Engineer: The target is an ankyrin repeat domain-containing protein from the Terrabacteria group: MVTAAFWQACHGGQQRTAEYLLDKGADVDWIGYGSQTALDIARRSNADELVEWLRDRGARSSDEVQGN

The starting antibody Fv is: VH: EVQLVESGGDLVKPGGSLKLSCAASRFTFSKYEMSWVRQTPDKRLEWVATILYDGSETYYPDSVKGRFTISRDNAKNTLYLQMSSLRSEDTAMYYCARTWSTRLDYWGQGTSVTVSS VL: DVVMTQTPLSLPVSLGDQASISCRSSQSRDDSDGYSDLHWYLQKPGQSPKVLMYKVSNRASGVSDRFSGSGSGTDFTLKISRVEAEDLGVYFCSQNLLPPLTFGAGTKLELK

In silico complex, binder last:
Amino acid sequence: MVTAAFWQACHGGQQRTAEYLLDKGADVDWIGYGSQTALDIARRSNADELVEWLRDRGARSSDEVQGN
Amino acid sequence: EVQLVESGGDLVKPGGSLKLSCAASRFTFSKYEMSWVRQTPDKRLEWVATILYDGSETYYPDSVKGRFTISRDNAKNTLYLQMSSLRSEDTAMYYCARTWSTRLDYWGQGTSVTVSS
Amino acid sequence: DVVMTQTPLSLPVSLGDQASISCRSSQSRDDSDGYSDLHWYLQKPGQSPKVLMYKVSNRASGVSDRFSGSGSGTDFTLKISRVEAEDLGVYFCSQNLLPPLTFGAGTKLELK
């Protein structure tokens, strides 16, 4: 629930909400709908600051998660 | 070399029920989102259901919501589609497919469902 | 729902021809990293569909470089530089950013 809400916040470009949910223990690399991580879906929202913030937290694309 | 093999397609009467299976092999099934897609007699493709890799969420179009249930057993590498309240419009070839990065990167060979009086 | 519209629905060709298939979406498929959520599938006669191109211009494993994809926004094109017999079949475009996944009606590539 926390992790799915975090993923949805990243889809909506809602960085403050994403920060809160990550602090509550969301899995930054959970693979959501379409086999997309939070990083993948955040790129769809034109939220460049959020994408940078996710990268700073070690977020990975779905290809990176499976490739390792 | 990913392998997906559907089974359970049959001829059923309207209002009937049917359970389809998809046996997956040669990949780590539990890491992949899976979908069912059907091809109707006019050859159009229609998405039917999706289930996340861990089974935590399922998705359906309005045309089947409440009548169809997608499920998975990751220990058995098997995907299922339970169909109920079948209608003639549900007549189709049913494909199981693996999702990666929004695309259906591997498809099975399909199983045929005919709903007829 | 995002509606995908393909043209033409039937494309008769001779072997060796160039071919071009259009797919238009009712809403933009663009994202911020230069990817668009637009994929192509080929269904050869008697077979199930198989992914051909993904995210507009990326060829799936084993797909000939005779295939190229282009486009952005709502307008996308699949091109075949020299049609061969194994290219015949029905081409579908699709999108799947969020549910529902939707497909175009298909373009049948067939011999004249």

Analyst: Every structure and outcome here comes from computation, not from measurement.

Engineer: With H: and L: marking the heavy and light chains, each numbered sequentially, would H:Y59R/L:D33N bind better or worse than the start?

Analyst: Worse, by prediction. The edits sit in CDR-H2 and CDR-L1, but neither design has a reliable pose, so contacts cannot say why. The start remains the incumbent, our best design so far.

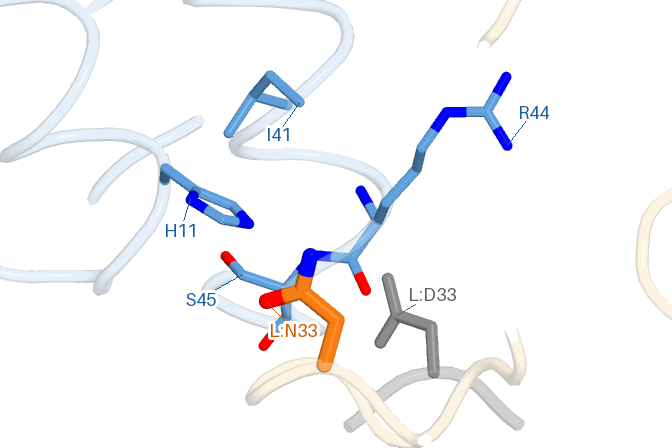
L:D33N near target R44 and S45, with the old binder laid onto the new pose, the old side chain gray, the new one orange and target residues blue. Each close-up shows one of several predicted models, with close polar atoms joined by dashes; a bond that most other predictions lack is treated as absent in the text.

Engineer: Gain, loss or no change from H:L52Y/H:T99P?

Analyst: A predicted loss. With these CDR-H2 and CDR-H3 edits the placement is still uncertain, leaving the cause unknown.

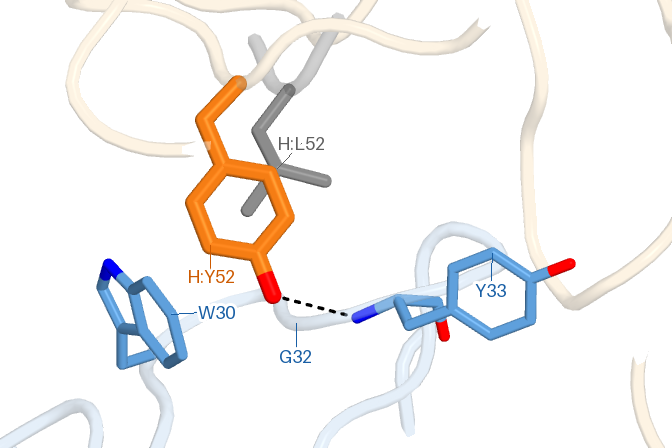
H:L52Y near target W30, G32 and Y33.

Engineer: What does H:E57M do to the strength of the complex?

Analyst: Nothing notable is predicted. Swapping this CDR-H2 acid for methionine leaves the pose unresolved, and the incumbent stays.

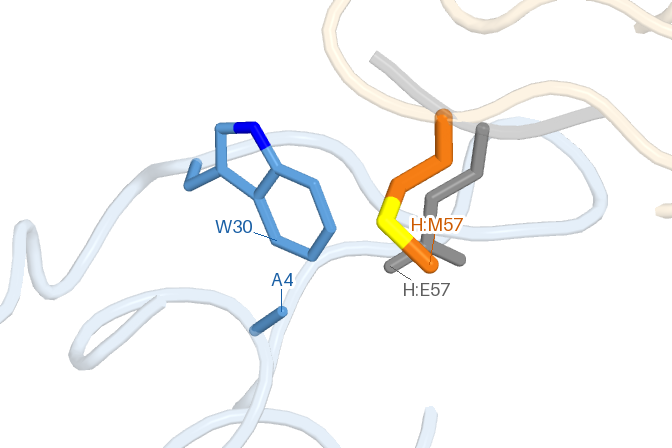
H:E57M near target A4 and W30.

Engineer: Does the H:W100R mutant retain less affinity than the incumbent?

Analyst: No, it is predicted to hold far more, and becomes the incumbent. A credible pose emerges, in which this CDR-H3 arginine forms a salt bridge with target D63 and rests against target N68. Tryptophan cannot offer that charge pairing, which plausibly anchors the loop.

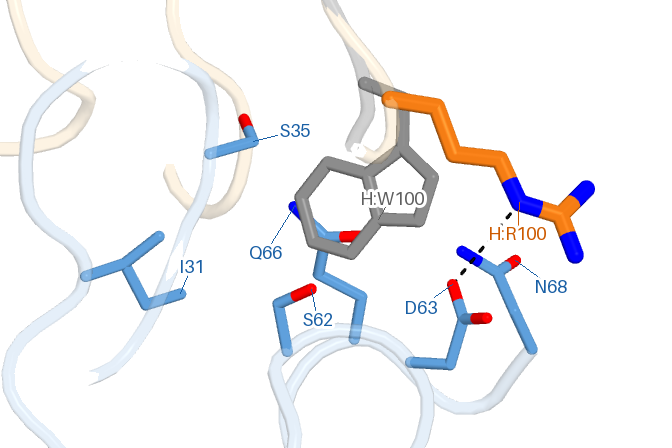
H:W100R near target D63, Q66 and N68.

Engineer: Describe the change in predicted affinity from H:Y53F.

Analyst: It falls sharply. Both rings lie against target W30 and I31 from CDR-H2, so the contacts don't explain the drop. The tyrosine hydroxyl seems to matter, and tyrosine stays.

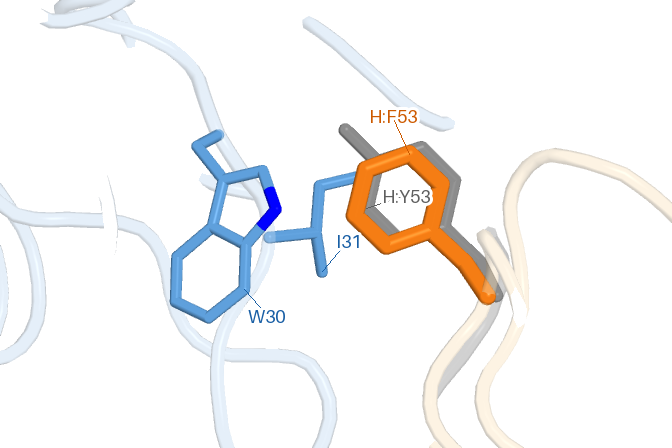
H:Y53F near target W30 and I31.

Engineer: What happens to binding in the H:K31D/H:T99K/H:S101L mutant?

Analyst: It is expected to go far down. In the incumbent, H:K31 in CDR-H1 and H:T99 in CDR-H3 hydrogen-bond through their backbones to target Q66 and S35, respectively, while H:S101 only grazes the surface. The mutant has no dependable pose, and no single edit can be blamed.

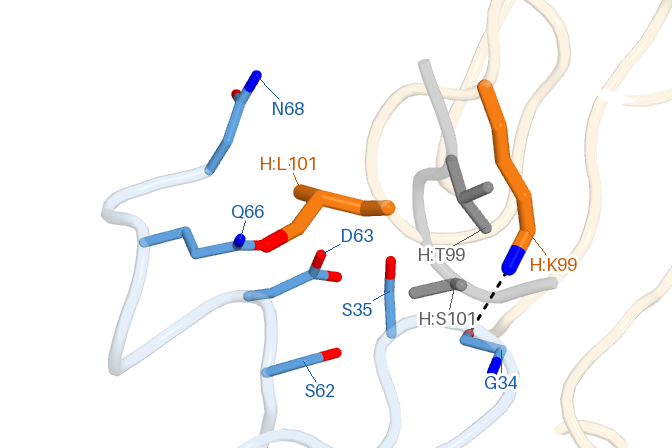
H:S101L/H:T99K near target G34, S35, S62 and D63.

Engineer: Would H:R100T bind better or worse than the incumbent?

Analyst: Worse, in the prediction. Threonine merely brushes target G34 and S35, giving up the D63 salt bridge and the N68 contact. With tryptophan also inferior, the position appears to favor arginine's reach and charge.

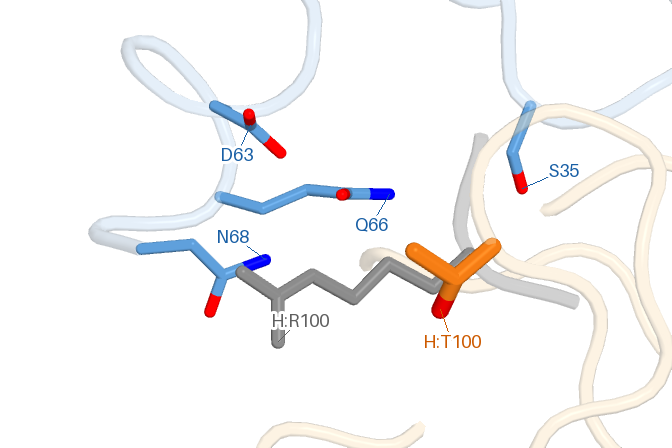
H:R100T near target S35, D63 and N68.

Engineer: Gain, loss or no change from H:S101Y/L:D33N?

Analyst: A predicted gain, and both edits carry forward. Where serine hardly engaged, H:Y101 packs against target D40 and D63 and hydrogen-bonds to the backbones of target G34 and D63. L:D33 leaned on target R43, whereas asparagine bonds to the backbones of R43 and R44 and packs against R44.

These additions apparently outweigh losing the L:D37 salt bridge to target R44 and the packing of H:R100 and H:T102 on target N68 and Q36. Neither edit earns the credit alone, and L:D33N also appears in an earlier losing pair.

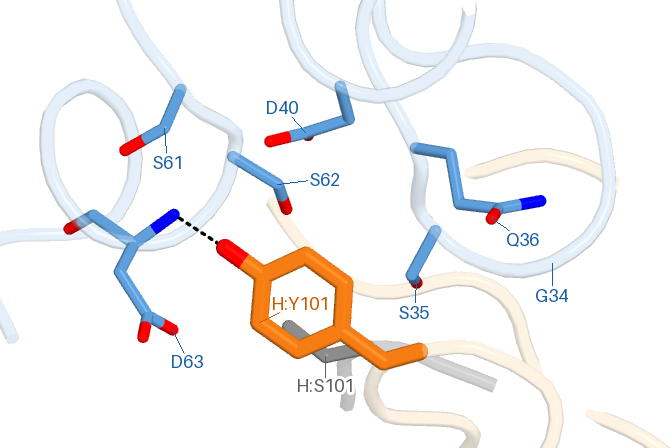
H:S101Y near target G34, D40, S62 and D63.

Engineer: What does H:E57Y/L:S32P/L:L97Q do to the strength of the complex?

Analyst: It strengthens the modelled complex, giving a new incumbent. H:E57 only skimmed target A4 and W30, but tyrosine packs against both and against target M1. A broad ring may suit this nonpolar patch. L:P32 trades a backbone hydrogen bond with target R44 for packing on target S45, and the L:D37 salt bridge returns. L:Q97 in CDR-L3 stays peripheral, like the leucine. The individual contributions can't be separated.

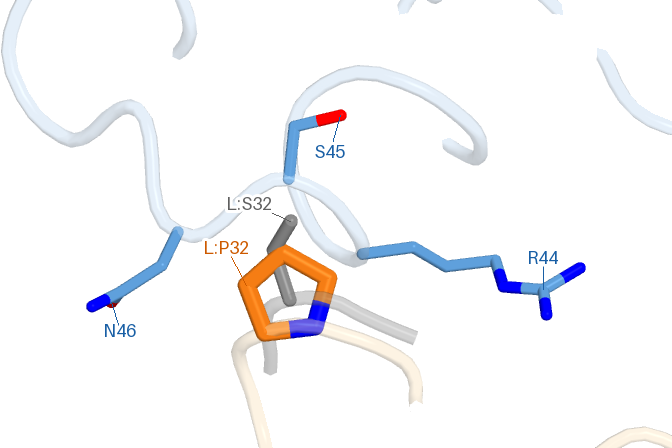
L:S32P near target R44, S45 and N46.

Engineer: Does H:E33D/H:Y53P/H:Y101F retain less affinity than the incumbent?

Analyst: Yes, far less is predicted, and the pose becomes uncertain. Aspartate shortens the CDR-H1 side chain that reached the backbone of target G34. Proline removes the ring from target W30 and I31, and phenylalanine lacks the hydroxyl for bonding to the backbone of target D63. Any of these could contribute.

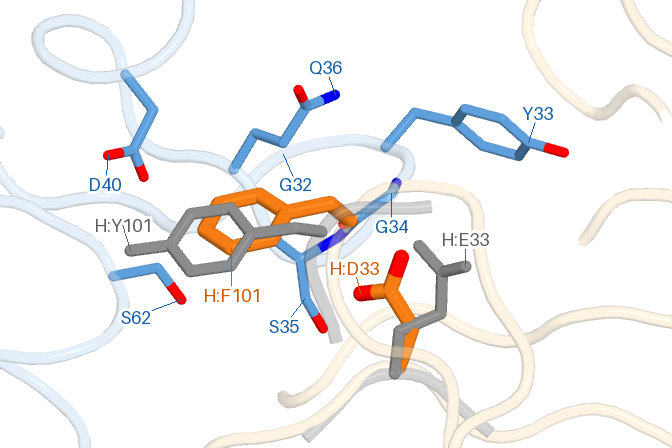
H:Y101F/H:E33D near target G34, S35 and D40, with the mutant laid onto the earlier design's pose.

Engineer: How does predicted affinity change with H:Y57V/H:T99S/L:P32Q?

Analyst: It falls. Valine gives up the packing on target M1 and A4 and scarcely reaches W30. Serine keeps the backbone bond to target S35 but no longer packs on G34, and glutamine only grazes target S45. Looser packing across these sites is a likely cause.

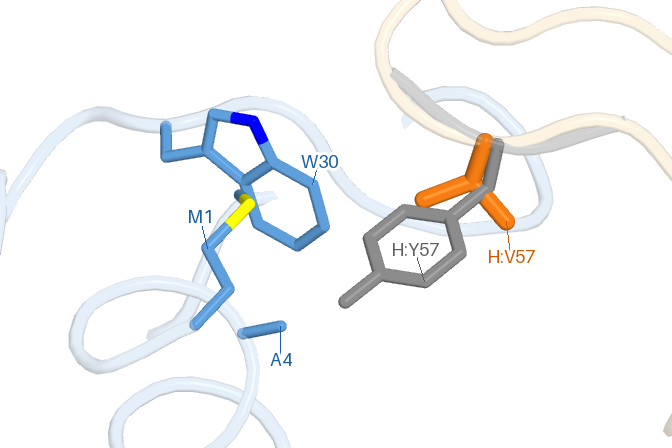
H:Y57V near target M1, A4 and W30.

Engineer: What happens to binding with H:Y53N/H:Y57R/L:P99L?

Analyst: Predicted binding drops steeply. Two CDR-H2 rings that covered target M1, A4, W30 and I31 give way to polar side chains making only glancing contact. L:L99 in CDR-L3 sits against target Y33 as proline did, so I suspect the lost rings, though neither is isolated here.

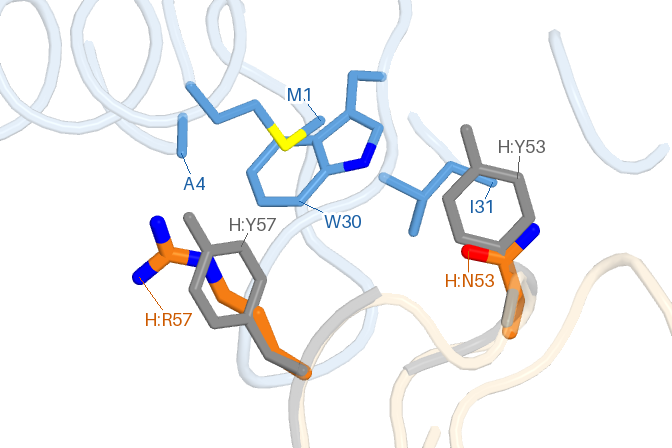
H:Y57R/H:Y53N near target M1, A4, W30 and I31.

Engineer: Would H:E33Q/L:P32S/L:N33D bind better or worse than the incumbent?

Analyst: Far worse, as computed. H:Q33 preserves the hydrogen bonds to target G34 and S35, and L:S32 exchanges packing on target S45 for a bond to the R44 backbone. L:D33, however, makes no lasting contact, where asparagine engaged target R43, R44 and N46. Aspartate's side chain cannot donate hydrogen bonds to backbone carbonyls, which may explain part of the loss.

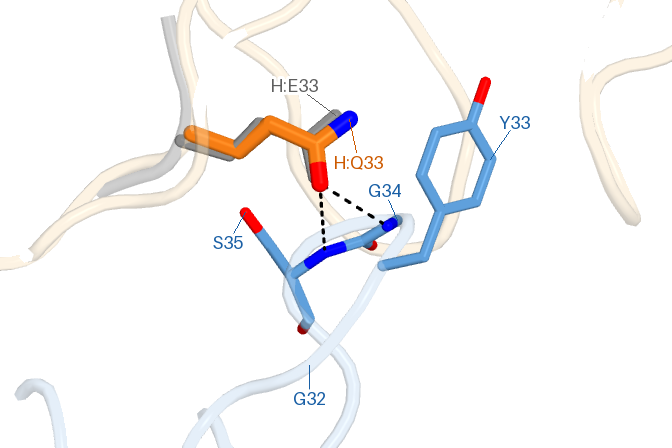
H:E33Q near target Y33, G34 and S35.

Engineer: Gain, loss or no change from H:Y53T/L:N33W/L:Q97D?

Analyst: A large predicted loss. L:D97 gains a salt bridge with target R44 and hydrogen bonds to target H11 and Q36. But H:T53 lets go of target W30 and I31, and L:W33 loses the bonds to the target's R43 and R44 backbone. H:Y32, H:D54 and H:Y101 also lose hydrogen bonds. The new contacts apparently cannot make up for the old.

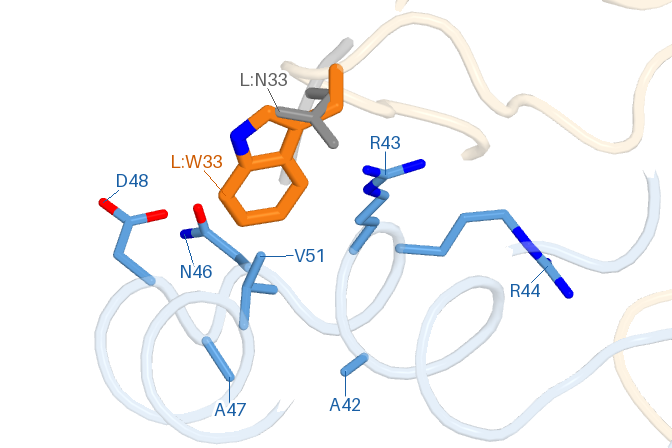
L:N33W near target R43, R44, N46 and A47, with the old binder laid onto the new pose.

Engineer: What does H:Y32F/H:T102R do to the strength of the complex?

Analyst: It greatly weakens the modelled complex. H:F32 in CDR-H1 still lies against target Q66 but lacks the hydroxyl that bonded to target N68. H:R102 in CDR-H3 keeps the backbone bond with target G34, yet brings positive charge beside target R44, whose salt bridge to L:D37 disappears. Repulsion and lost hydrogen bonding are both plausible causes.

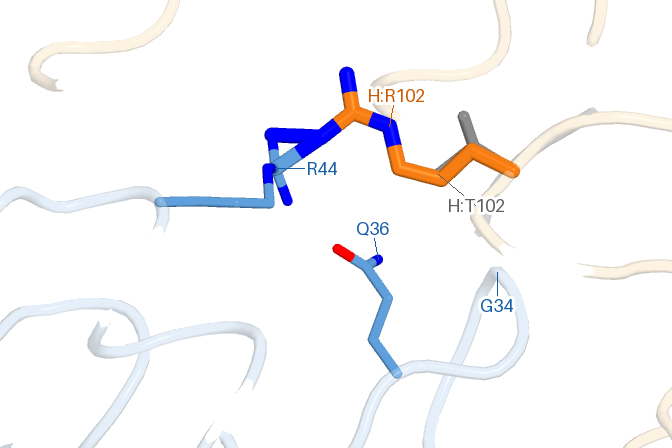
H:T102R near target G34, Q36 and R44.

Engineer: Does H:Y32F/H:S56I/H:Y57R retain less affinity than the incumbent?

Analyst: Yes, much less, by prediction. H:F32 again forfeits the bond to target N68. In CDR-H2, isoleucine loses serine's faint touch on target W30, while arginine keeps W30 but abandons target M1 and A4. This fits a preference for both tyrosines without proving either.

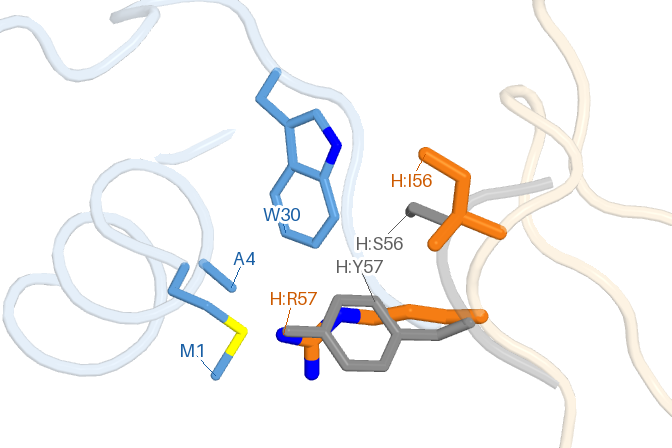
H:Y57R/H:S56I near target M1, A4 and W30.

Engineer: Describe the change in predicted affinity from H:D54F/H:R100T/L:N33S.

Analyst: It falls a long way. H:F54 in CDR-H2 replaces a hydrogen bond to target W30 with packing, H:T100 loses the salt bridge to target D63, and the shorter L:S33 hardly reaches target R44 and N46. H:R100T is unfavorable alone in an earlier incumbent, so it probably contributes.

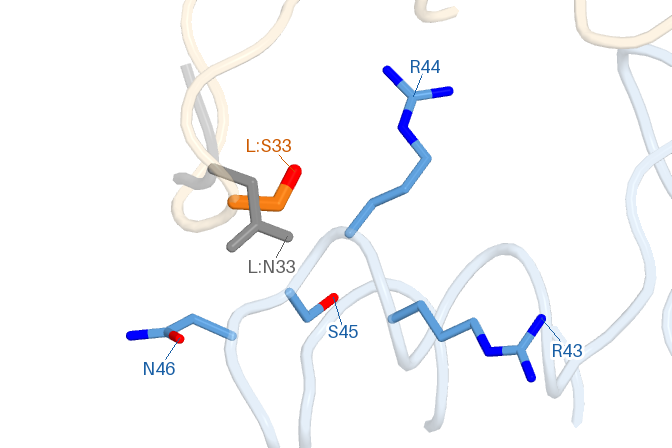
L:N33S near target R43, R44 and N46.

Engineer: Which design is best overall?

Analyst: The one carrying H:E57Y/H:W100R/H:S101Y/L:S32P/L:D33N/L:L97Q. It has a confidently modelled interface and is predicted to bind far better than the start: VH: EVQLVESGGDLVKPGGSLKLSCAASRFTFSKYEMSWVRQTPDKRLEWVATILYDGSYTYYPDSVKGRFTISRDNAKNTLYLQMSSLRSEDTAMYYCARTRYTRLDYWGQGTSVTVSS VL: DVVMTQTPLSLPVSLGDQASISCRSSQSRDDPNGYSDLHWYLQKPGQSPKVLMYKVSNRASGVSDRFSGSGSGTDFTLKISRVEAEDLGVYFCSQNQLPPLTFGAGTKLELK

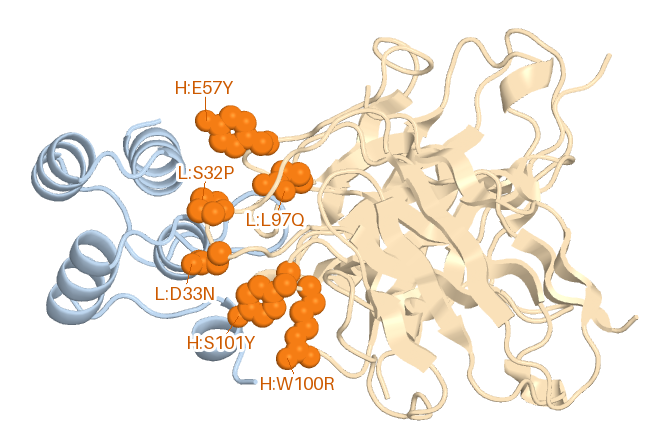
The whole final complex, with the target pale blue, the binder pale orange and side chains that differ from the start as orange spheres.

Engineer: What does this target want from a binder?

Analyst: The predictions most clearly favor arginine at H:100, paired with target D63, and tyrosine at H:53, against target W30 and I31. Single edits support both.

Combined edits suggest tyrosines at H:57 for the target's M1, A4 and W30 patch, at H:101 for its D40 and D63, and at H:32 for its N68. They also favor asparagine at L:33, bonding to the backbone of target R43 and R44, with proline beside it at L:32.

In the modelled interface, H:E33, H:T99 and H:T102 hold the target's loop at G34 and S35, and H:D54 bonds to its W30. H:Y59, L:N96 and L:P99 surround target Y33, while the acids L:D31 and L:D37 pair with target R44.

The predictions argue against shrinking the CDR-H2 rings, assuming phenylalanine can replace tyrosine, placing positive charge near target R44, or gaining new contacts at the cost of established hydrogen bonds.